A nanobody against an acidobacterial SCP domain

The target is an SCP domain-containing protein from unclassified Acidobacteriota, and the sequence may represent just one domain of it. The binder is a 118-residue nanobody. All structures and outcomes here are computed, and none comes from a binding measurement.

Target sequence: MSMERRAFELINEQRHANGLRPFEWDEDLCRMARALSGQMASQNFFNHVTPDGRDMTARAHSNGIMHWRALGENIAYNQGFDDPAGFAVERWMNSAKHRDNILNGYFTRSGIGVARSSDGRVFFTQVFITR

Starting nanobody: QVQLVESGGGLVQAGGSLRLSCAASRSISSFDIMGWYRQAPGKQRELVADIDSGGNTNYADSVKGRFTIARDNAKNTAYLQMNSLKPEDTAVYYCNAIRDGYSRLILWGQGTQVTVSS

Co-folded model of the target and the binder:
């Protein structure tokens, strides 16, 4: 199982435990998430805004995501864990603002993108949407 | 499960005033920026005004001196006071809220129509 699918399954387990419907997997959101994780890993930054100034809305537009009522994004990285996906989800659930995105009943679709940097860091991005 | 609900739109004659309200289903103190955008038929959505958590405001040139944005954390509401309205202010007005940081969230309301007759 890929780290992306593992993180997604763990997140939906958290939603189920909290009485919420599971997120639907969205490939457009995964592309958006993979693009950011890939840039963070290759260009060595940790931010929702890329070094050339593209924010979340601009990145959504670049990935063909044009019409939405709500858009959310969680980012994380870790290094040296046997289960990088499990650790990322645990850290998000222990952060009130990250948990708020994961447990937001308004969001219905989500995507996950993962990238490993040359120094061994694993970057995770999760994107959430309401159309 | 609407997160932002606009109200206060309607039909008004040129020179008149309207006050738009944006009621949030969660505390607006958790948002770093709240704002109003508008979209006229056939045009792109444009920023009208925004206000950050510290009270700093930003206005489009076309509305400076006529519109005032405010936020009221106690009432969980953001406001746009629109004075000296012109026919070119006719548009659908959308409320927007942004939470910044490592867990980003952007919300849009459904919009409220403002029509200014000449």
């Amino acid at each position: 199982m890929s780290m992306e699918r593992r993180a997604f399954e763990l997140i939906n387990e958290q939603r189920h435990a909290n009485g919420l419907r599971p997120f639907e997997w969205d490939e457009d959101l995964c592309r958006m998430a993979r693009a950011l994780s890939g840039q963070m890993a290759s260009q060595n930054f940790f931010n929702h805004v890329t070094p050339d100034g593209r924010d979340m809305t601009a990145r959504a537009h670049s990935n063909g995501i044009m019409h939405w009522r709500a858009l959310g994004e969680n980012i994380a990285y870790n290094q040296g864990f046997d289960d990088p996906a499990g650790f990322a989800v645990e850290r998000w659930m222990n952060s009130a603002k990250h948990r708020d995105n994961i447990l937001n009943g308004y969001f219905t679709r989500s995507g996950i993108g993962v990238a490993r940097s040359s120094d061994g860091r694993v970057f995770f991005t999760q994107v959430f949407i309401t159309r | 499960q609407v997160q932002l609900v606009e109200s206060g739109g309607g039909l008004v004659q040129a020179g008149g005033s309207l006050r738009l309200s944006c009621a949030a289903s969660r505390s607006i103190s958790s948002f770093d920026i709240m704002g109003w955008y508008r979209q006229a038929p056939g045009k792109q959505r444009e920023l009208v005004a925004d206000i950050d958590s510290g009270g700093n405001t930003n206005y489009a040139d076309s509305v400076k001196g006529r519109f005032t944005i405010a936020r009221d954390n106690a009432k969980n509401t953001a406001y746009l006071q629109m004075n000296s309205l012109k026919p070119e202010d006719t548009a659908v007005y959308y409320c927007n809220a942004i939470r910044d940081g490592y867990s980003r969230l952007i919300l849009w309301g459904q919009g409220t129509q403002v029509t200014v007759s000449s």

Numbering is sequential along each chain and follows no antibody scheme. The starting design sits on the target mainly through its third complementarity-determining loop, CDR3. Binder Arg104, Ile106 and the framework residue Trp108 pair backbone to backbone with Glu73, Leu71 and Arg69 of a target strand. Binder Arg99 and Ser103 face a helix carrying target Lys97, His98, Asp100 and Asn101, and both Arg99 and the CDR1 residue Arg26 form salt bridges to that aspartate. Near the framework, binder Gln1 and Gln3 rest against target Tyr106.

Each variant is made from, and compared with, the best design so far, called the parent. Swaps always refer to binder residues.

1. Gly101Pro replaces a CDR3 glycine whose backbone hydrogen-bonds to target His48. The modelled interaction gets weaker, and the parent stays. Proline makes no lasting contact with the target. Its ring removes the amide hydrogen and restricts the backbone, probably at a place where the loop benefits from glycine's freedom.

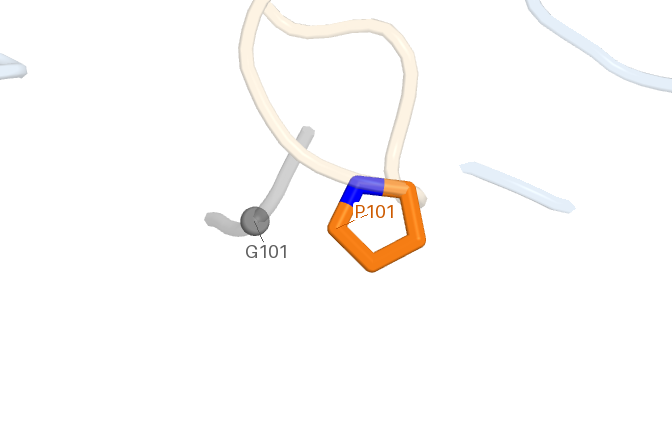
Gly101Pro, with the old binder laid onto the new pose and no target residue near enough to draw; close-ups show the old side chain in gray, the new in orange and target residues in blue. Dashes in these pictures mark polar contacts in a single prediction; the text goes by what most predictions agree on, which may be fewer bonds.

2. Tyr102Leu changes a residue that lies against target Phe46 and Ile75, with backbone hydrogen bonds to His48, His98 and Ile75. The result is a predicted gain, and this variant becomes the parent. Leucine keeps all these contacts, while binder Gln1 stops touching target Tyr106. The contacts do not explain the gain, though a smaller aliphatic side chain may fit more easily than the phenol ring.

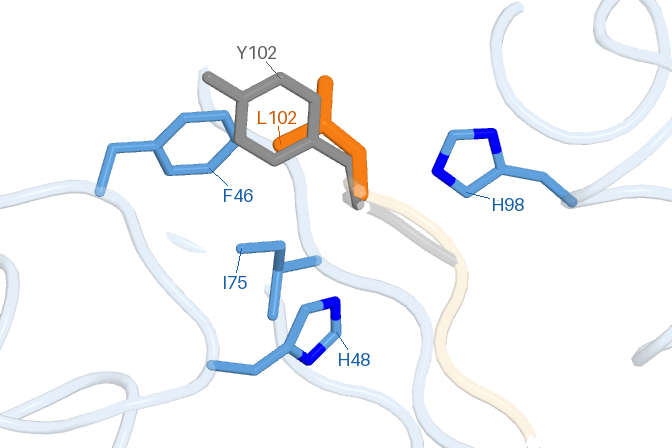
Tyr102Leu beside target Phe46, His48, Ile75 and His98.

3. Leu105Tyr + Leu107Met alters two CDR3 leucines, the first touching target Phe107 and the second target Ala70. The variant is predicted to bind worse and is dropped. Both replacements keep the old contacts, and in addition Tyr105 reaches target Ala70 and Met107 reaches target Tyr106. Touching more of the target evidently need not mean a better fit, and neither swap can be singled out as the cause.

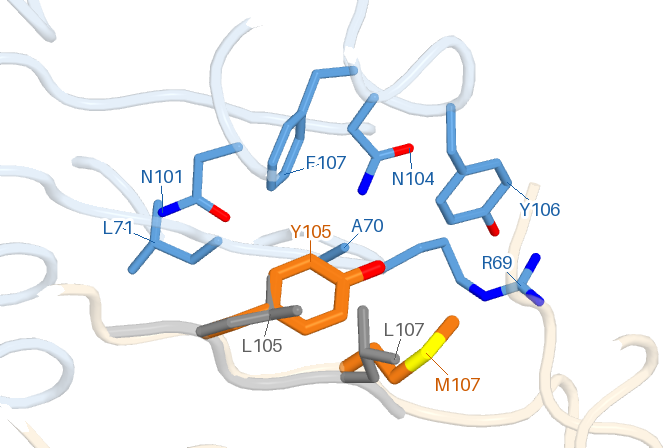
Leu105Tyr + Leu107Met near target Ala70, Asn104, Tyr106 and Phe107.

4. Arg26Glu + Arg104Tyr replaces two arginines. In this parent, Arg26 has its salt bridge to target Asp100 and a hydrogen bond to target Asn104. Arg104 leans on target His48 and Met56, and its backbone bonds to Glu73 and Asn101. A large predicted loss follows, so the parent stands. The model cannot place the binder reliably, which leaves no new contacts to interpret. Glutamate facing Asp100 would turn attraction into repulsion, a plausible cause that this pair of swaps does not isolate.

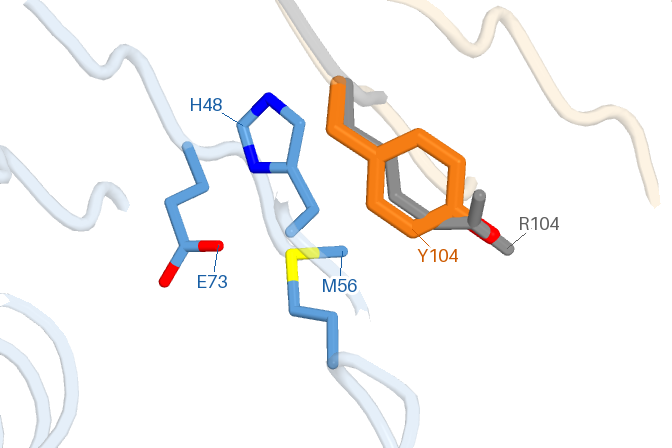
Arg104Tyr with target His48, Met56 and Glu73.

5. Ser103Asp changes a serine that nestles against target Lys97 and His98 and hydrogen-bonds to Asn74, Asn101 and the Lys97 backbone. The modelled interaction gets much weaker, and serine is kept. Aspartate still touches Lys97 and His98, but the side-chain hydrogen bonds are gone, leaving a bond from its backbone to Asn101. Binder Arg26 also loses its salt bridge. The site appears to suit a small hydroxyl that can both donate and accept hydrogen bonds, whereas a carboxylate is larger, charged and only accepts.

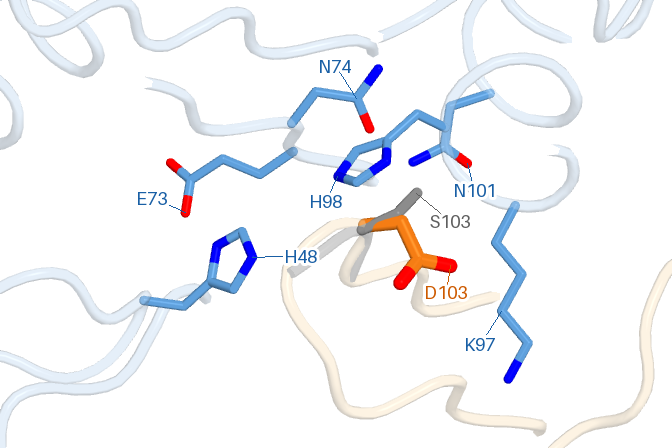
Ser103Asp among target Asn74, Lys97, His98 and Asn101.

6. Arg99Gly + Ser103Val changes the same serine along with Arg99, which lies along target Lys97, bonds to its backbone and to Asn101, and pairs with Asp100. This variant is predicted to bind far worse and is set aside. No dependable binding arrangement emerges. Glycine has no side chain to reach the helix and valine has no hydroxyl, so either swap could be responsible.

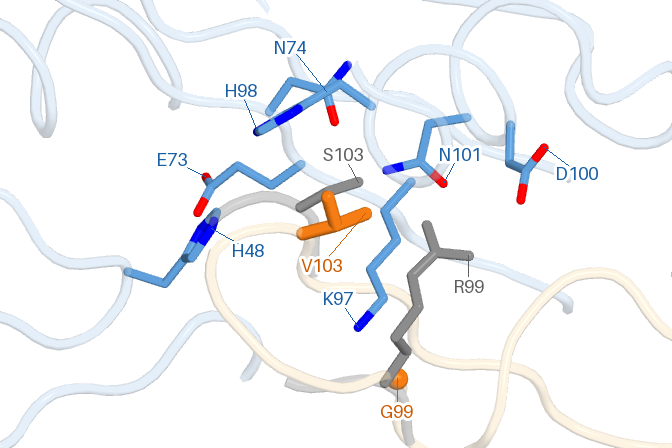
Arg99Gly + Ser103Val with target Asn74, Lys97, His98, Asp100 and Asn101.

7. Leu107Tyr replaces the leucine that touches target Ala70. The modelled interaction gets stronger, and the swap is carried forward. Tyrosine retains Ala70, extends to target Tyr106 and hydrogen-bonds to target Asn104. Its ring seems well sized to span the gap from strand to neighbouring loop and deliver a hydroxyl to a polar partner.

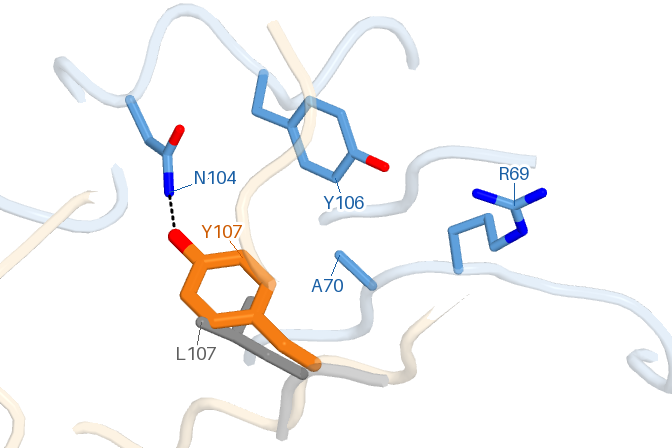
Leu107Tyr beside target Arg69, Ala70, Asn104 and Tyr106.

8. Gly54Asp alters a CDR2 position with no persistent target contact. Predicted binding is essentially unchanged, and the parent is retained. Aspartate also stays clear of the target, which probably explains why the added charge matters so little.

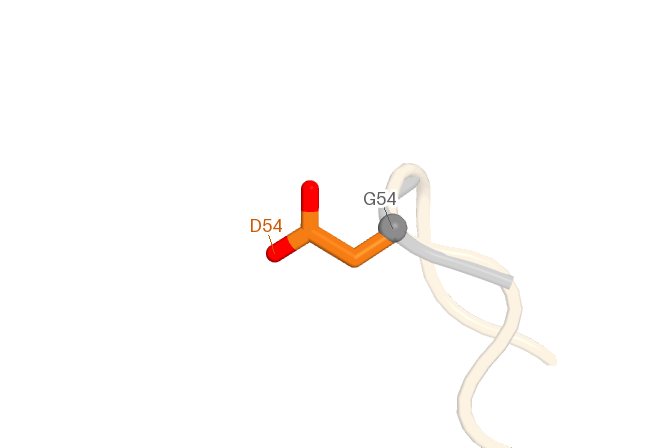
Gly54Asp, with no target residue close enough to be drawn.

9. Arg26Tyr + Leu105Tyr replaces the salt-bridge partner of target Asp100 and the leucine against target Phe107. The outcome is a large predicted loss, and neither swap is kept. The binder's placement becomes uncertain. Tyrosine cannot supply the positive charge at 26 and may be too bulky at 105. Each position has now been changed in two unfavorable variants, but never alone.

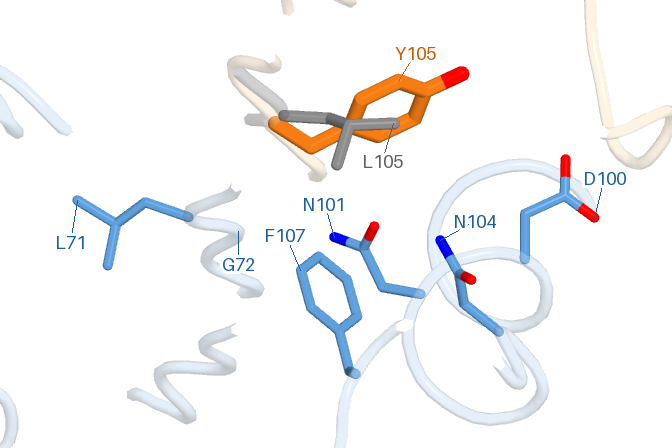
Leu105Tyr near target Leu71, Asn101, Asn104 and Phe107.

10. Tyr107Phe removes the hydroxyl from the ring that contacts target Ala70, Tyr106 and Asn104. The variant is predicted to bind worse, so tyrosine stays. Phenylalanine still meets Ala70 and Tyr106 but cannot hydrogen-bond to Asn104. Since the side chains differ only by the hydroxyl, this is good evidence that the bond contributes to the modelled interaction.

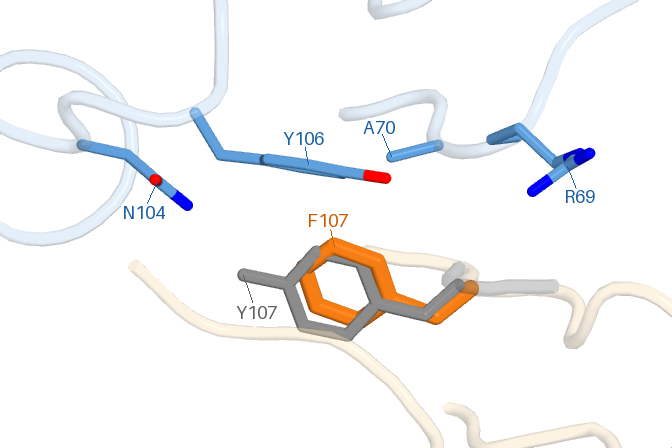
Tyr107Phe with target Arg69, Ala70, Asn104 and Tyr106.

11. Leu102Ile + Arg104Tyr changes the residues on either side of binder Ser103. In this parent, Leu102 holds the target only through backbone bonds to His48 and His98. Arg104 rests on target His48 and Met56, with backbone bonds to Glu73 and Asn101. The pair gives a predicted gain and becomes the new parent. Isoleucine keeps the backbone bonds and now presses against target Lys97 and His98, tyrosine preserves all the arginine's contacts, and binder Gly101 loses its bond to His48. The branched side chain may fit the helix better, and a ring may suit histidine and methionine, but the credit cannot be divided. Tyr104 is clearly tolerated here, which strengthens the suspicion against Arg26Glu in variant 4.

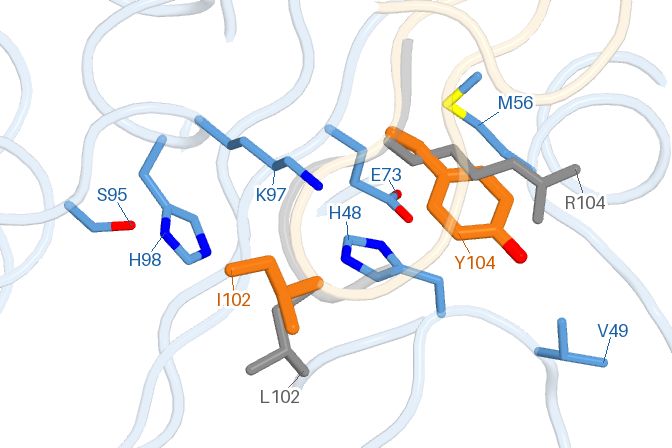
Leu102Ile + Arg104Tyr with target His48, Met56, Glu73, Lys97 and His98.

12. Ser103Arg + Tyr107Arg replaces two hydroxyl-bearing residues: the serine bonded to target Asn74, Lys97 and Asn101, and the tyrosine meeting target Ala70, Asn104 and Tyr106. The modelled interaction gets far weaker, and the parent is unchanged. The model finds no trustworthy docking position. Arginine is probably too long for the serine's site, and the loss of the ring at 107 may add to the cost.

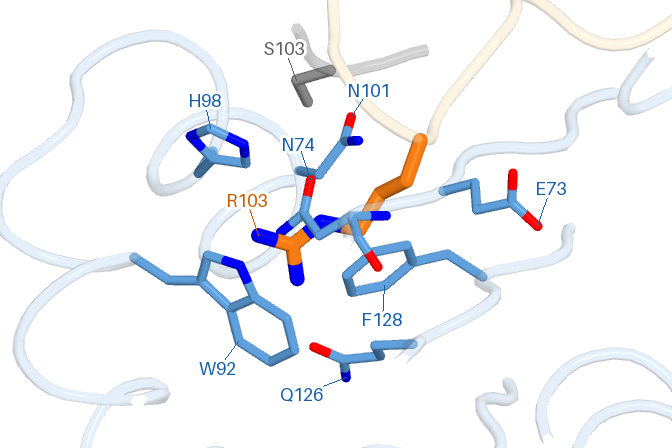
Ser103Arg, with the variant laid onto the earlier design's pose, among target Glu73, Asn74, Trp92, His98, Asn101, Gln126 and Phe128.

13. Ser103Asn + Ile106Val changes that hydrogen-bonding serine and an isoleucine that touches target Met56 and Trp68 while pairing backbones with Leu71. Conservative as both swaps are, the variant is predicted to bind much worse and is discarded. Its orientation on the target is unresolved. Asparagine is polar but larger than serine, so size may matter at 103 as well as polarity. The shorter valine could also loosen the hydrophobic contact.

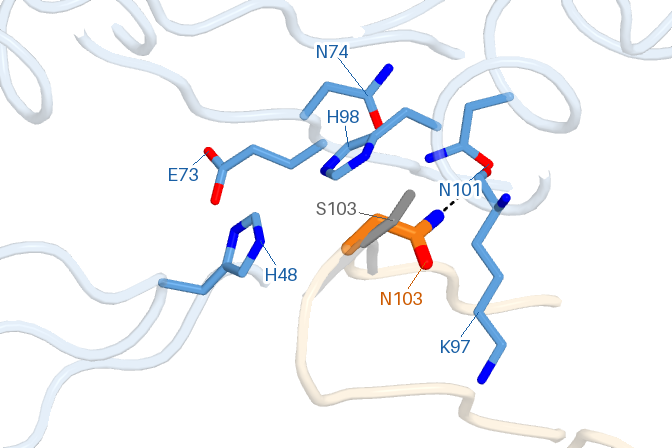
Ser103Asn with target Asn74, Lys97, His98 and Asn101.

14. Tyr104Arg + Tyr107His replaces the tyrosine against target His48 and Met56 and the one against target Ala70, Asn104 and Tyr106. The predicted loss is large, and both tyrosines are retained. Arginine makes the same contacts as Tyr104. Histidine keeps Ala70 and Tyr106 but lacks the bond to Asn104, and binder Ile102 slips off target Lys97. The missing bond echoes variant 10, although the reversion at 104 may share responsibility.

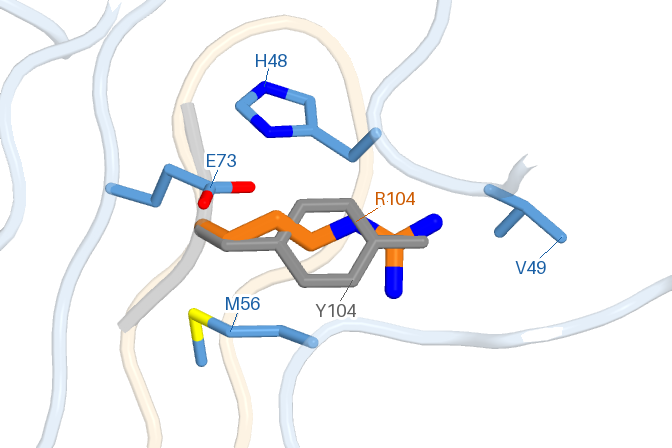
Tyr104Arg beside target His48, Val49, Met56 and Glu73.

15. Gly54Asp + Ile102Tyr combines a change away from the interface with one at the isoleucine that touches, and backbone-bonds near, the target helix: its side chain meets Lys97 and His98, and its bonds go to His48 and His98. The modelled interaction gets much weaker, and the parent remains. Asp54 again touches nothing on the target. Tyr102 keeps the backbone bonds and regains its original contacts with target Phe46 and Ile75, but no longer presses on the helix. Binder Gly101 recovers its bond to His48, while binder Ile106 and Trp108 both lose target Trp68. Because Gly54Asp alone made little difference, the tyrosine is the likelier cause, perhaps by shifting how the whole loop sits.

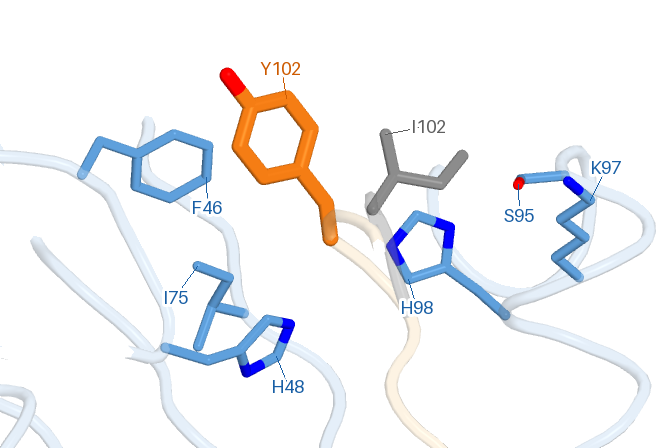
Ile102Tyr with target Phe46, His48, Ile75, Lys97 and His98.

The best design overall is variant 11, which differs from the start by Tyr102Ile + Arg104Tyr + Leu107Tyr. It is predicted to bind far better than the starting nanobody, and its interface is modelled with confidence.

Final nanobody: QVQLVESGGGLVQAGGSLRLSCAASRSISSFDIMGWYRQAPGKQRELVADIDSGGNTNYADSVKGRFTIARDNAKNTAYLQMNSLKPEDTAVYYCNAIRDGISYLIYWGQGTQVTVSS

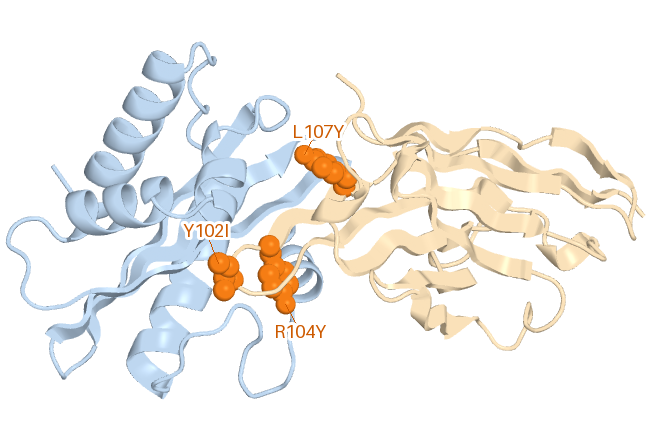
The whole final complex, with the target in pale blue, the binder in pale orange and the side chains that differ from the start as orange spheres.

For this target, the predictions favor a CDR3 that pairs its backbone with the strand from Arg69 to Glu73 while its side chains meet the adjacent helix and loops. At binder position 103 they favor serine, small and able to hydrogen-bond. Every variant with something larger there is predicted to be far worse, though only aspartate is tested alone. At 107 they favor tyrosine, with its ring on target Ala70 and Tyr106 and its hydroxyl at target Asn104. At 102 they prefer an aliphatic side chain to tyrosine, best of all isoleucine in combination with Tyr104 against target His48 and Met56.

With less certainty, since these positions change only in pairs, the predictions support keeping arginines at 26 and 99 opposite target Asp100, Leu105 against target Phe107, and Ile106 against target Met56 and Trp68. They discourage proline at 101, added bulk or charge at 103, and loss of the hydroxyl at 107. Position 54, away from the interface, tolerates aspartate but gains nothing from it in the model.